Nanobody designs against a bacterial nucleotidyl transferase domain

A loop aspartate, approached by framework, CDR1 and CDR3 side chains of the starting nanobody, was the most distinctive residue of this site. It belonged to the target, a bacterial polymerase nucleotidyl transferase domain-containing protein. All structures and outcomes here were computed predictions, plausible but not verified by measurement.

Target sequence: MRPSEALSMHRARIREIALSHHVSGVRVFGSASRGEDGIDSDLDLLVEPTAQTTLMDIGAIRYELRTLLGIEVDVLTPAGLPLKFRDRVLREAVPL

Starting nanobody (VHH) sequence: QVQLVESGGGLVQAGGSLRLSCAASGFTISTAWMGWYRQAPGKQRELVAAINTQGITYYADFVKGRFTISRGNAKNTVYLQMNSLSVEDTAVYYCATKVRRPGYPTSVRYWGQGTQVTVSS

Predicted starting complex, target first:
Amino acid sequence: MRPSEALSMHRARIREIALSHHVSGVRVFGSASRGEDGIDSDLDLLVEPTAQTTLMDIGAIRYELRTLLGIEVDVLTPAGLPLKFRDRVLREAVPL
Amino acid sequence: QVQLVESGGGLVQAGGSLRLSCAASGFTISTAWMGWYRQAPGKQRELVAAINTQGITYYADFVKGRFTISRGNAKNTVYLQMNSLSVEDTAVYYCATKVRRPGYPTSVRYWGQGTQVTVSS
Repeated sequence: MRPSEALSMHRARIREIALSHHVSGVRVFGSASRGEDGIDSDLDLLVEPTAQTTLMDIGAIRYELRTLLGIEVDVLTPAGLPLKFRDRVLREAVPL
Repeated sequence: QVQLVESGGGLVQAGGSLRLSCAASGFTISTAWMGWYRQAPGKQRELVAAINTQGITYYADFVKGRFTISRGNAKNTVYLQMNSLSVEDTAVYYCATKVRRPGYPTSVRYWGQGTQVTVSS
């Protein structure tokens, strides 16, 4: 299953899982956001942290979505993006 | 620093079996996606099998239950057991991983040098 297919089939459940872990929003970026994904692509997610967000929350989102979808899922925060790419990623990221 | 070294290729008769190995260094295979690709002459490289960080496996349709990907965590090695080989399986087989690296917004893919598998009729 390609990441874009996973988004099409499971959008609401993906959003629900992410938001259950102390984040205030979730966006998609990378090849899936551009429609350039293949079967071996990752689902790249950007989450908006709150004051309560910990690394345990980020890890839990990643783990639970990998389990649900059976594909590789990366989960980052804006601060976790390399400075070189941060502005571009923030501009192209699409809300779920 | 990330290195992947394939071995176990060779010449085998149709119907035979081979076990490919991919020894990894510079990272721990249990924390990474691992994949086997193949490339026949004049063809594009194609995904054969993969195993994710949670042990969930993927097989291309042409595998038809003949191949099995697995991890040997103690040896930091991923395997591809190939059974019931046919001439159409003749290709160079490549091991690959996806590793998160500092300074990159997405995972970076790394490849081994490949091992030749030749199936004779």

Residues were numbered sequentially along each chain, not by an antibody scheme. That aspartate, Asp40, formed an acidic surface with target Asp42, Asp44, Glu72 and Asp74. The binder's CDR2 lay against target Arg66 and Gly70, where a helix gave way to a loop, while CDR3 reached the nonpolar target residues Leu76, Pro82 and Phe85. Each design was made from, and compared with, the best sequence so far, called the parent sequence.

Design 1. K98R replaced a CDR3 lysine that formed a salt bridge with target Asp42 and hydrogen-bonded to the backbone of target Asp40. The substitution was predicted to be deleterious and was not kept. No reliable binding geometry emerged. The charge was conserved, so the broader arginine may have fitted poorly where this parent held its lysine.

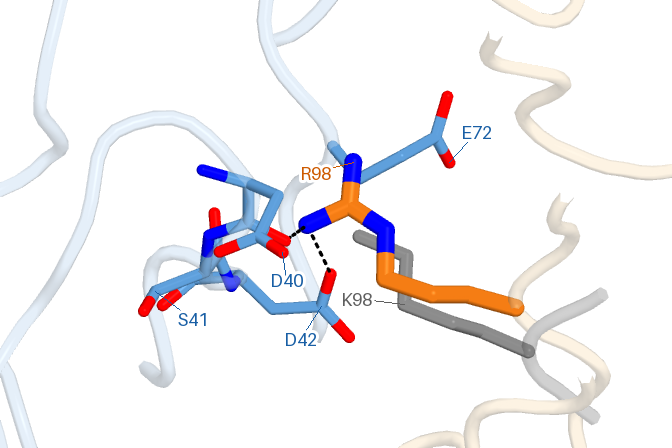
K98R near target Asp40, Ser41, Asp42 and Glu72, with the old side chain gray, the new one orange and target residues blue. Throughout, dashed lines are the polar contacts of just the one model drawn; the text goes by what most predictions agree on, which may be fewer bonds.

Design 2. Y104D changed a CDR3 tyrosine that only grazed target Pro82 and Phe85. It was predicted to be strongly deleterious, and the binder could not be placed with confidence. So light a contact hardly explained the loss, although a carboxylate probably suited neither those nonpolar residues nor the acidic surface nearby.

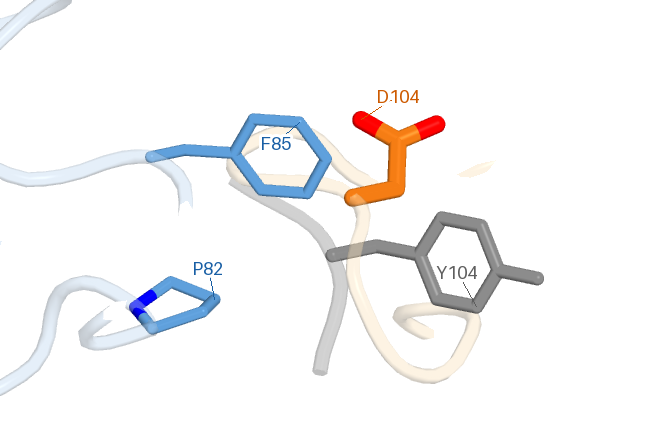
Y104D beside target Pro82 and Phe85.

Design 3. R100S shortened a CDR3 arginine that rested against target Leu76. The prediction was strongly deleterious, with no dependable model of the complex. Serine lacked both the long aliphatic stem and the positive charge, either of which could have mattered where a leucine bordered acidic residues.

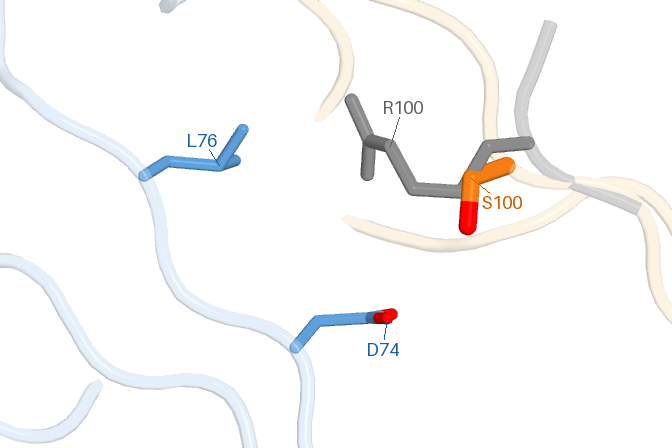
R100S laid onto the earlier design's pose, with target Asp74 and Leu76.

Design 4. I56K replaced a CDR2 isoleucine that lay against target Gly70. This substitution was predicted to be beneficial and entered the parent sequence. Lysine touched the same glycine, so the contacts did not explain the gain. Its methylene groups may have preserved the packing while its charge complemented the acidic site from a distance.

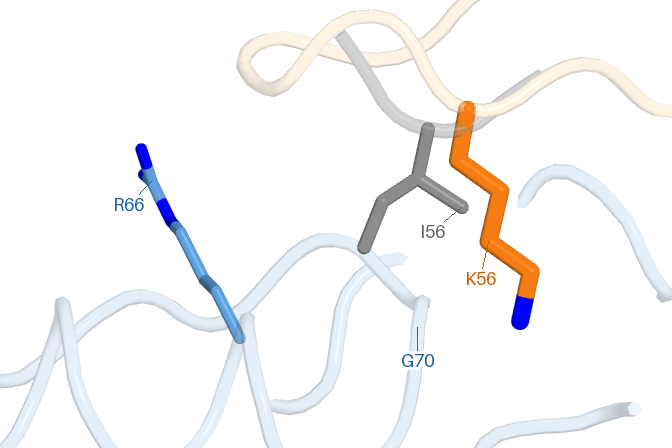
I56K near target Arg66 and Gly70.

Design 5. T53Y+R100W altered binder Thr53, which hydrogen-bonded to target Arg66 and Glu72, and binder Arg100, which touched target Leu76. The pair was predicted to be strongly deleterious and was dropped. The binder shifted, setting Tyr53 against target Arg66 and Thr67, and Trp100 against target Arg62. Binder Thr31 and Ser107 gained backbone hydrogen bonds, but position 53 let go of target Glu72, and binder Gln54 lost contacts with target Arg66 and Thr67. One or both rings were probably too large for the original arrangement.

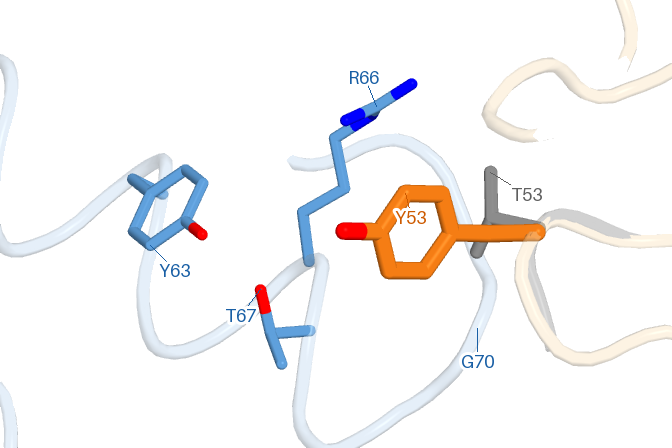
T53Y with target Tyr63, Arg66, Thr67 and Gly70, the old binder laid onto the new pose.

Design 6. W33I exchanged the CDR1 tryptophan that lay across target Asp40 and Glu72. It was predicted to be strongly deleterious, and the parent sequence stood. Isoleucine still touched both residues, and binder Leu47, Asn52 and Lys98 gained contacts with target Ile39, Glu72 and Ser41, respectively. However, binder Thr53 and Gln54 lost contacts with target Arg66, and Gln54 lost its hydrogen bond to the backbone of target Thr67. The smaller side chain may have reseated the binder in a way this CDR2 sequence accommodated poorly.

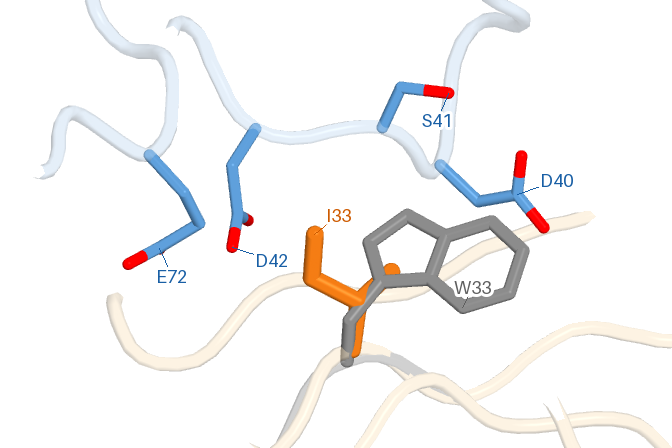
W33I with target Asp40, Ser41, Asp42 and Glu72, the old binder laid onto the new pose.

Design 7. N52Q+T53Q lengthened neighbouring CDR2 residues: Asn52, hydrogen-bonded to the backbone of target Gly70, and Thr53, bonded to target Arg66 and Glu72. The predicted effect was deleterious, and neither was retained. The glutamines reproduced those bonds, but binder Trp33 no longer rested on target Asp40. Reaching the same partners with longer, more flexible side chains may have strained the surrounding fit.

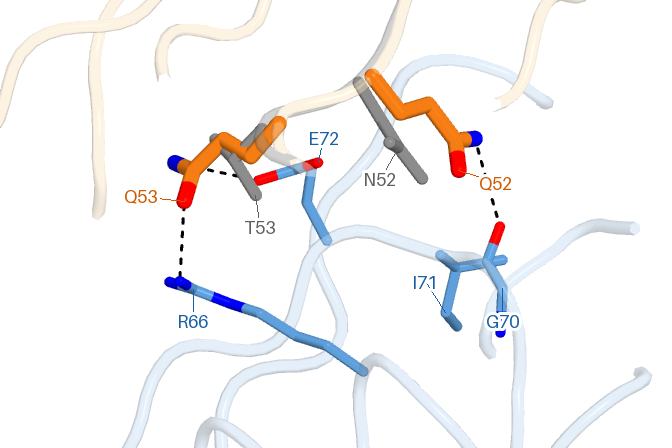
N52Q+T53Q near target Arg66, Gly70, Ile71 and Glu72.

Design 8. W33I+Q54L changed binder Trp33, which touched target Asp40 and Glu72, and binder Gln54, which leaned on target Arg66 and hydrogen-bonded to target Thr67. Together they were predicted to be beneficial, and both were carried forward. Ile33 contacted target Asp40, and Leu54 lay against target Arg66 and Gly70. Binder Leu47, Asn52 and Tyr104 gained packing on target Ile39, Glu72 and Phe85, respectively. Binder Lys98 lost its salt bridge, and both it and binder Arg109 lost hydrogen bonds to the backbone of target Asp40. Only Q54L separated this design from design 6, so leucine made the difference when Ile33 was present, perhaps because nonpolar packing at the helix end demanded less exact geometry than glutamine's hydrogen bonds.

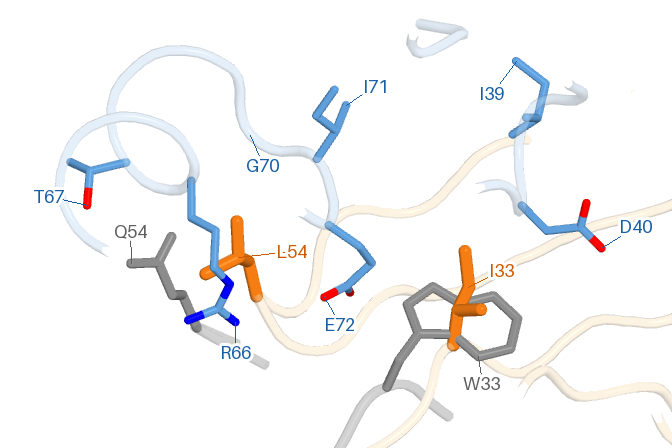
W33I+Q54L with target Ile39, Asp40, Arg66, Thr67, Gly70 and Glu72.

Design 9. Y58F+R109A removed the hydroxyl of binder Tyr58, which sat against target Ile39, and truncated binder Arg109, the salt-bridge partner of target Asp40. This design was predicted to be strongly deleterious and gave no trustworthy pose. Loss of the charge pair seemed the likelier cause, but the substitutions were not separated.

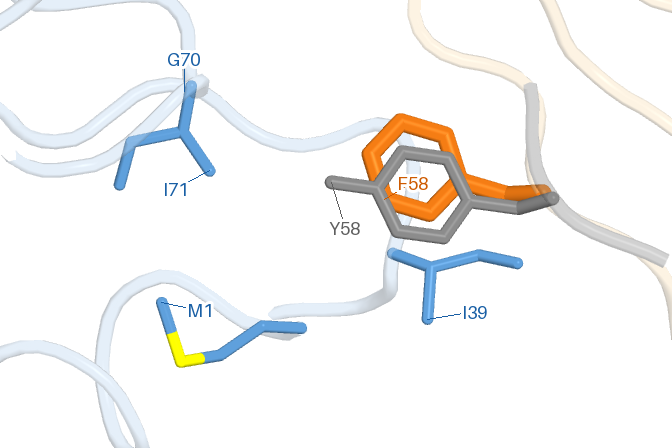
Y58F near target Met1, Ile39, Gly70 and Ile71.

Design 10. I33F+T53S involved binder Ile33, in contact with target Asp40, and binder Thr53, bonded to target Arg66 and Glu72. The combination was predicted to be about neutral, leaving the parent sequence unchanged. Phe33 still touched target Asp40, and binder Lys98 regained its bonds to target Asp40 and Asp42. Ser53 kept hydrogen bonds to target Glu72 but gave up the packing there and the bond to target Arg66. Gains and losses may have cancelled.

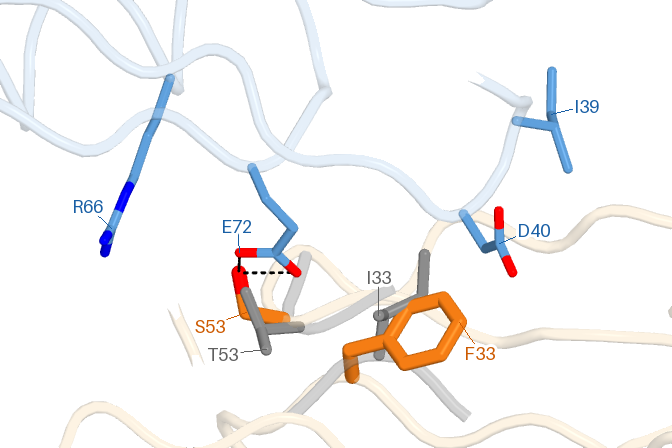
I33F+T53S with target Ile39, Asp40, Arg66 and Glu72.

Design 11. L54F+T106R enlarged binder Leu54, which lay on target Arg66 and Gly70, and binder Thr106, which touched target Phe29. A strongly deleterious effect was predicted, and the binder's position became uncertain. Either a rigid ring at the helix end or a long charged side chain beside the phenylalanine could have crowded the interface.

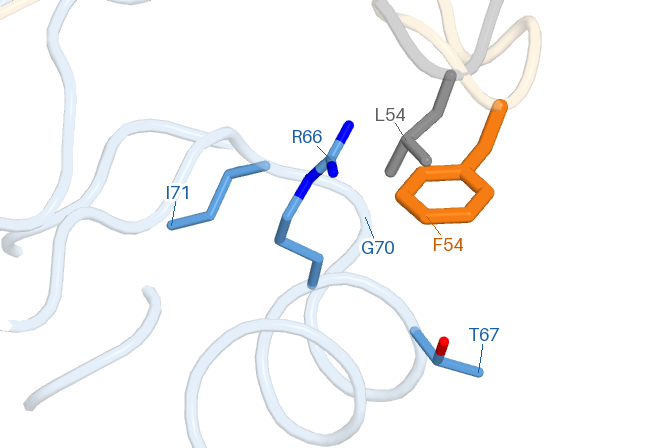
L54F beside target Arg66, Thr67, Gly70 and Ile71.

Design 12. G103I+R109H changed binder Gly103, at the fringe of target Pro82 and Phe85, and binder Arg109, paired with target Asp40. The substitutions were predicted to be strongly deleterious, with no convincing complex. Isoleucine may have restricted a CDR3 conformation open to glycine, while the shorter, mostly uncharged histidine was unlikely to sustain the salt bridge.

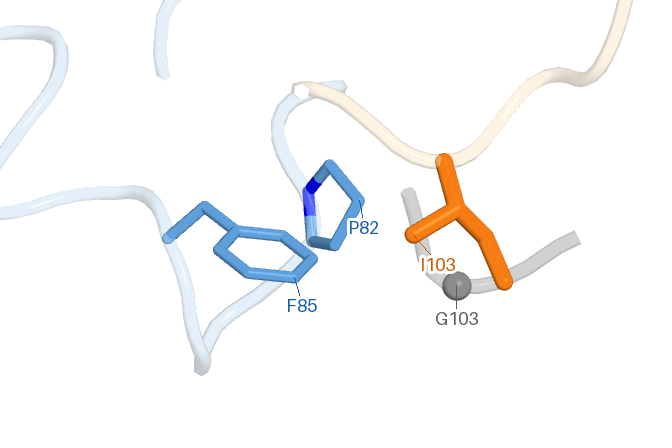
G103I near target Pro82 and Phe85.

Design 13. Y104E+R109A replaced binder Tyr104, by now resting on target Phe85, and binder Arg109, the partner of target Asp40. The outcome was predicted to be strongly deleterious, and no reliable contacts could be read. The pair removed an aromatic ring and made CDR3 more negative, which probably disfavored its approach to the target's aspartates.

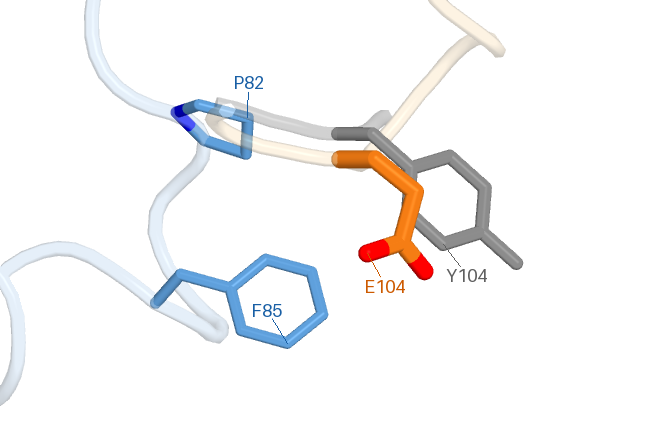
Y104E beside target Pro82 and Phe85.

Design 14. K56I returned binder Lys56, lying against target Gly70, to the starting isoleucine. The reversion was predicted to be strongly deleterious, so lysine stayed. The binder found no well-supported orientation. In agreement with design 4, lysine was preferred in this later background too, plausibly for its charge or its ease of solvation, since both side chains had been able to touch the glycine.

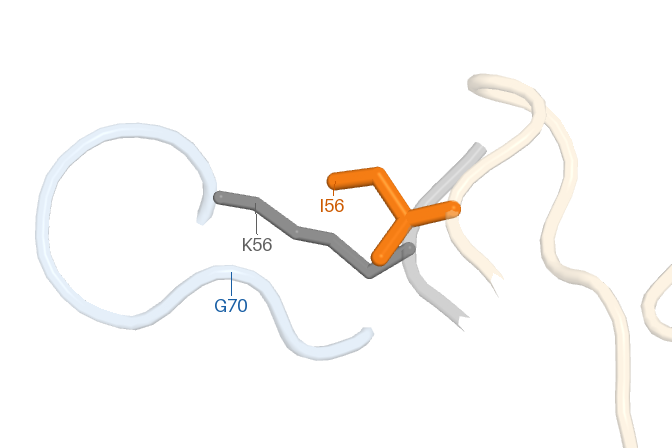
K56I beside target Gly70.

Design 15. T53R+Y58V altered CDR2 at Thr53, bonded to target Arg66 and Glu72, and at Tyr58, which covered target Ile39. This pair was predicted to be strongly deleterious and left the binding mode unresolved. The new arginine may have crowded or repelled target Arg66 despite the nearby glutamate, and valine may have been too short to replace the ring.

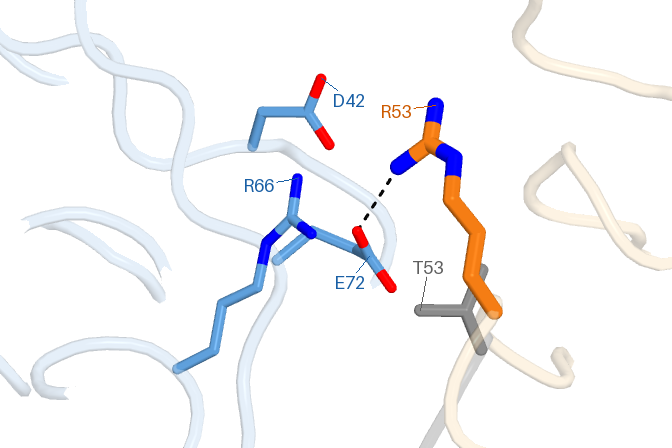
T53R near target Asp42, Arg66 and Glu72.

Design 16. N52Y+P105K replaced binder Asn52, which bonded to the backbone of target Gly70 and touched target Glu72, and binder Pro105, nestled among target Pro82, Phe85 and Val89. The prediction was strongly deleterious, without a credible pose. Tyrosine probably could not reproduce the short amide's hydrogen bond, while lysine may have loosened CDR3 and brought charge into a nonpolar patch.

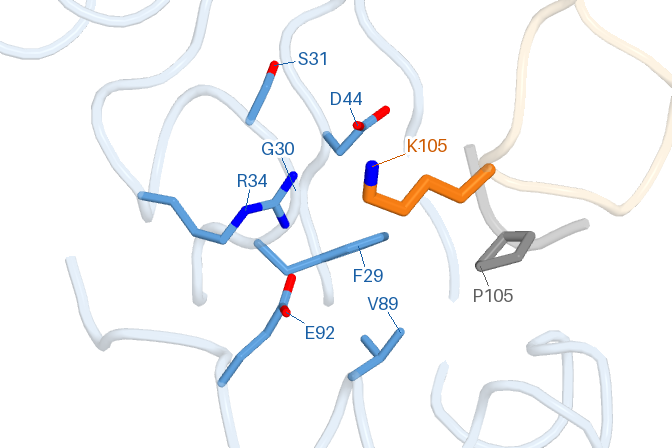
P105K with target residues including Phe29, Gly30, Asp44 and Val89.

Design 17. T53Y+L54E changed binder Thr53, the hydrogen-bond partner of target Arg66 and Glu72, and binder Leu54, set against target Arg66 and Gly70. It was predicted to be strongly deleterious, and the complex was poorly defined. Tyrosine may have been too bulky, as suspected in design 5, and any attraction between the new glutamate and target Arg66 apparently did not compensate.

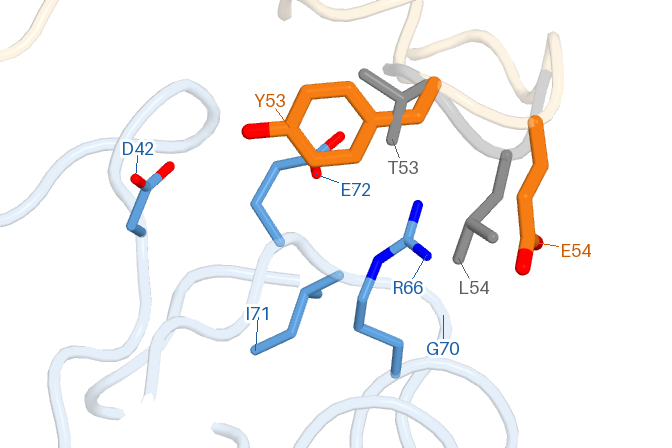
T53Y+L54E laid onto the earlier design's pose, with target Asp42, Arg66, Gly70 and Glu72.

Design 18. K56E+S107T reversed the charge of binder Lys56, next to target Gly70, and added a methyl group to binder Ser107, hydrogen-bonded to target Asp42. These substitutions were predicted to be strongly deleterious, with no secure placement of the binder. Repulsion from the acidic site would have fitted the other results at position 56, although threonine's branch could also have interfered.

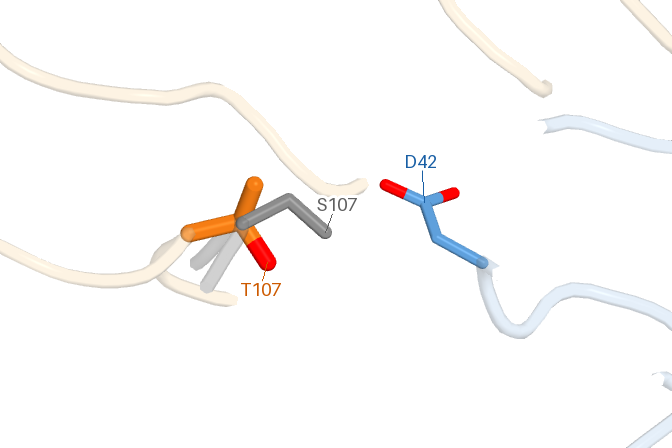
S107T laid onto the earlier design's pose, with target Asp42.

Design 19. T53S+K98R exchanged binder Thr53, bonded to target Arg66 and Glu72, and binder Lys98, which in this parent only brushed target Asp40 and Ser41. The pair was predicted to be beneficial and was adopted. Ser53 kept the hydrogen bonds to both partners without the packing on target Glu72, and Arg98 hydrogen-bonded to the backbone of target Asp40. Unlike in design 1, the lysine had no salt bridge to lose, so arginine's longer reach may have helped, though neither substitution was tested alone in this parent.

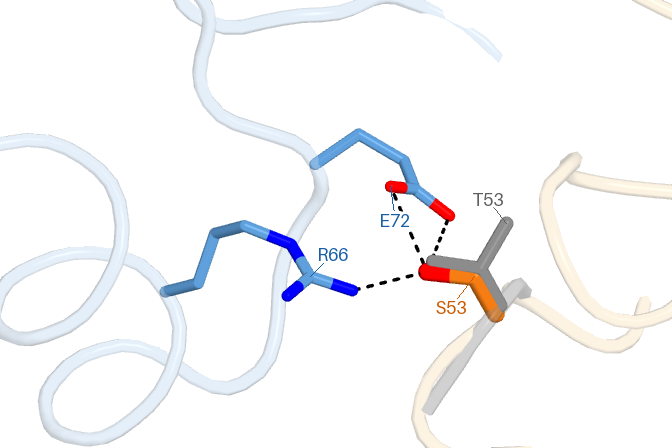
T53S beside target Arg66 and Glu72.

Design 19 was the best overall. It carried W33I+T53S+Q54L+I56K+K98R, a set predicted to be strongly beneficial relative to the start, and its interface was modelled with confidence.

Final sequence: QVQLVESGGGLVQAGGSLRLSCAASGFTISTAIMGWYRQAPGKQRELVAAINSLGKTYYADFVKGRFTISRGNAKNTVYLQMNSLSVEDTAVYYCATRVRRPGYPTSVRYWGQGTQVTVSS

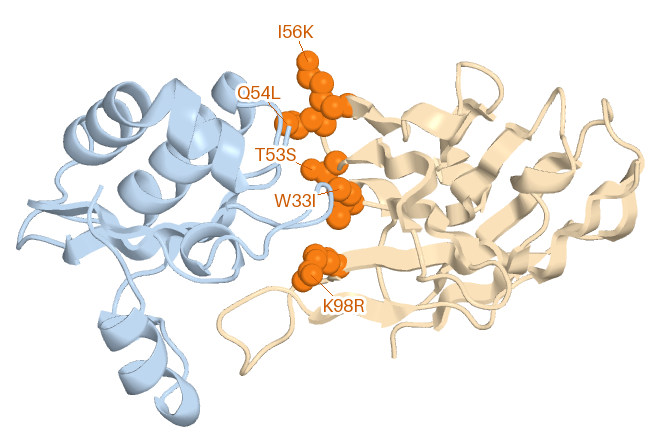
The whole final complex, with the target pale blue, the binder pale orange and side chains that differed from the start as orange spheres.

The predictions favored a binder that met the acidic surface with positive charges and hydrogen-bond donors. In the final model, binder Tyr37, Arg98 and Arg109 bonded to target Asp40, with binder Ile33 alongside. Binder Ser107 bonded to target Asp42, and binder Arg100 formed a salt bridge with target Asp74. Nonpolar surfaces flanked these contacts: binder Leu47 and Tyr58 covered target Ile39, binder Tyr104 and Pro105 met the patch around target Phe85, and binder Thr106 lay on target Phe29 and Asp44.

In CDR2, the predictions favored short polar residues at 52 and 53 for target Arg66, Glu72 and the Gly70 backbone, followed by leucine at 54 and lysine at 56. Lys56 had the clearest support, from single substitutions in both directions. Other binder preferences depended on context: Ile33 was favored only alongside Leu54, and Arg98 only in the later parent together with Ser53.

The predictions disfavored every design that added an acidic residue, removed binder Arg100 or Arg109, or enlarged binder position 52 or 53. Many of those designs carried paired substitutions and gave no reliable pose, so they argued more firmly against negative charge and added CDR2 bulk in general than against any one substitution.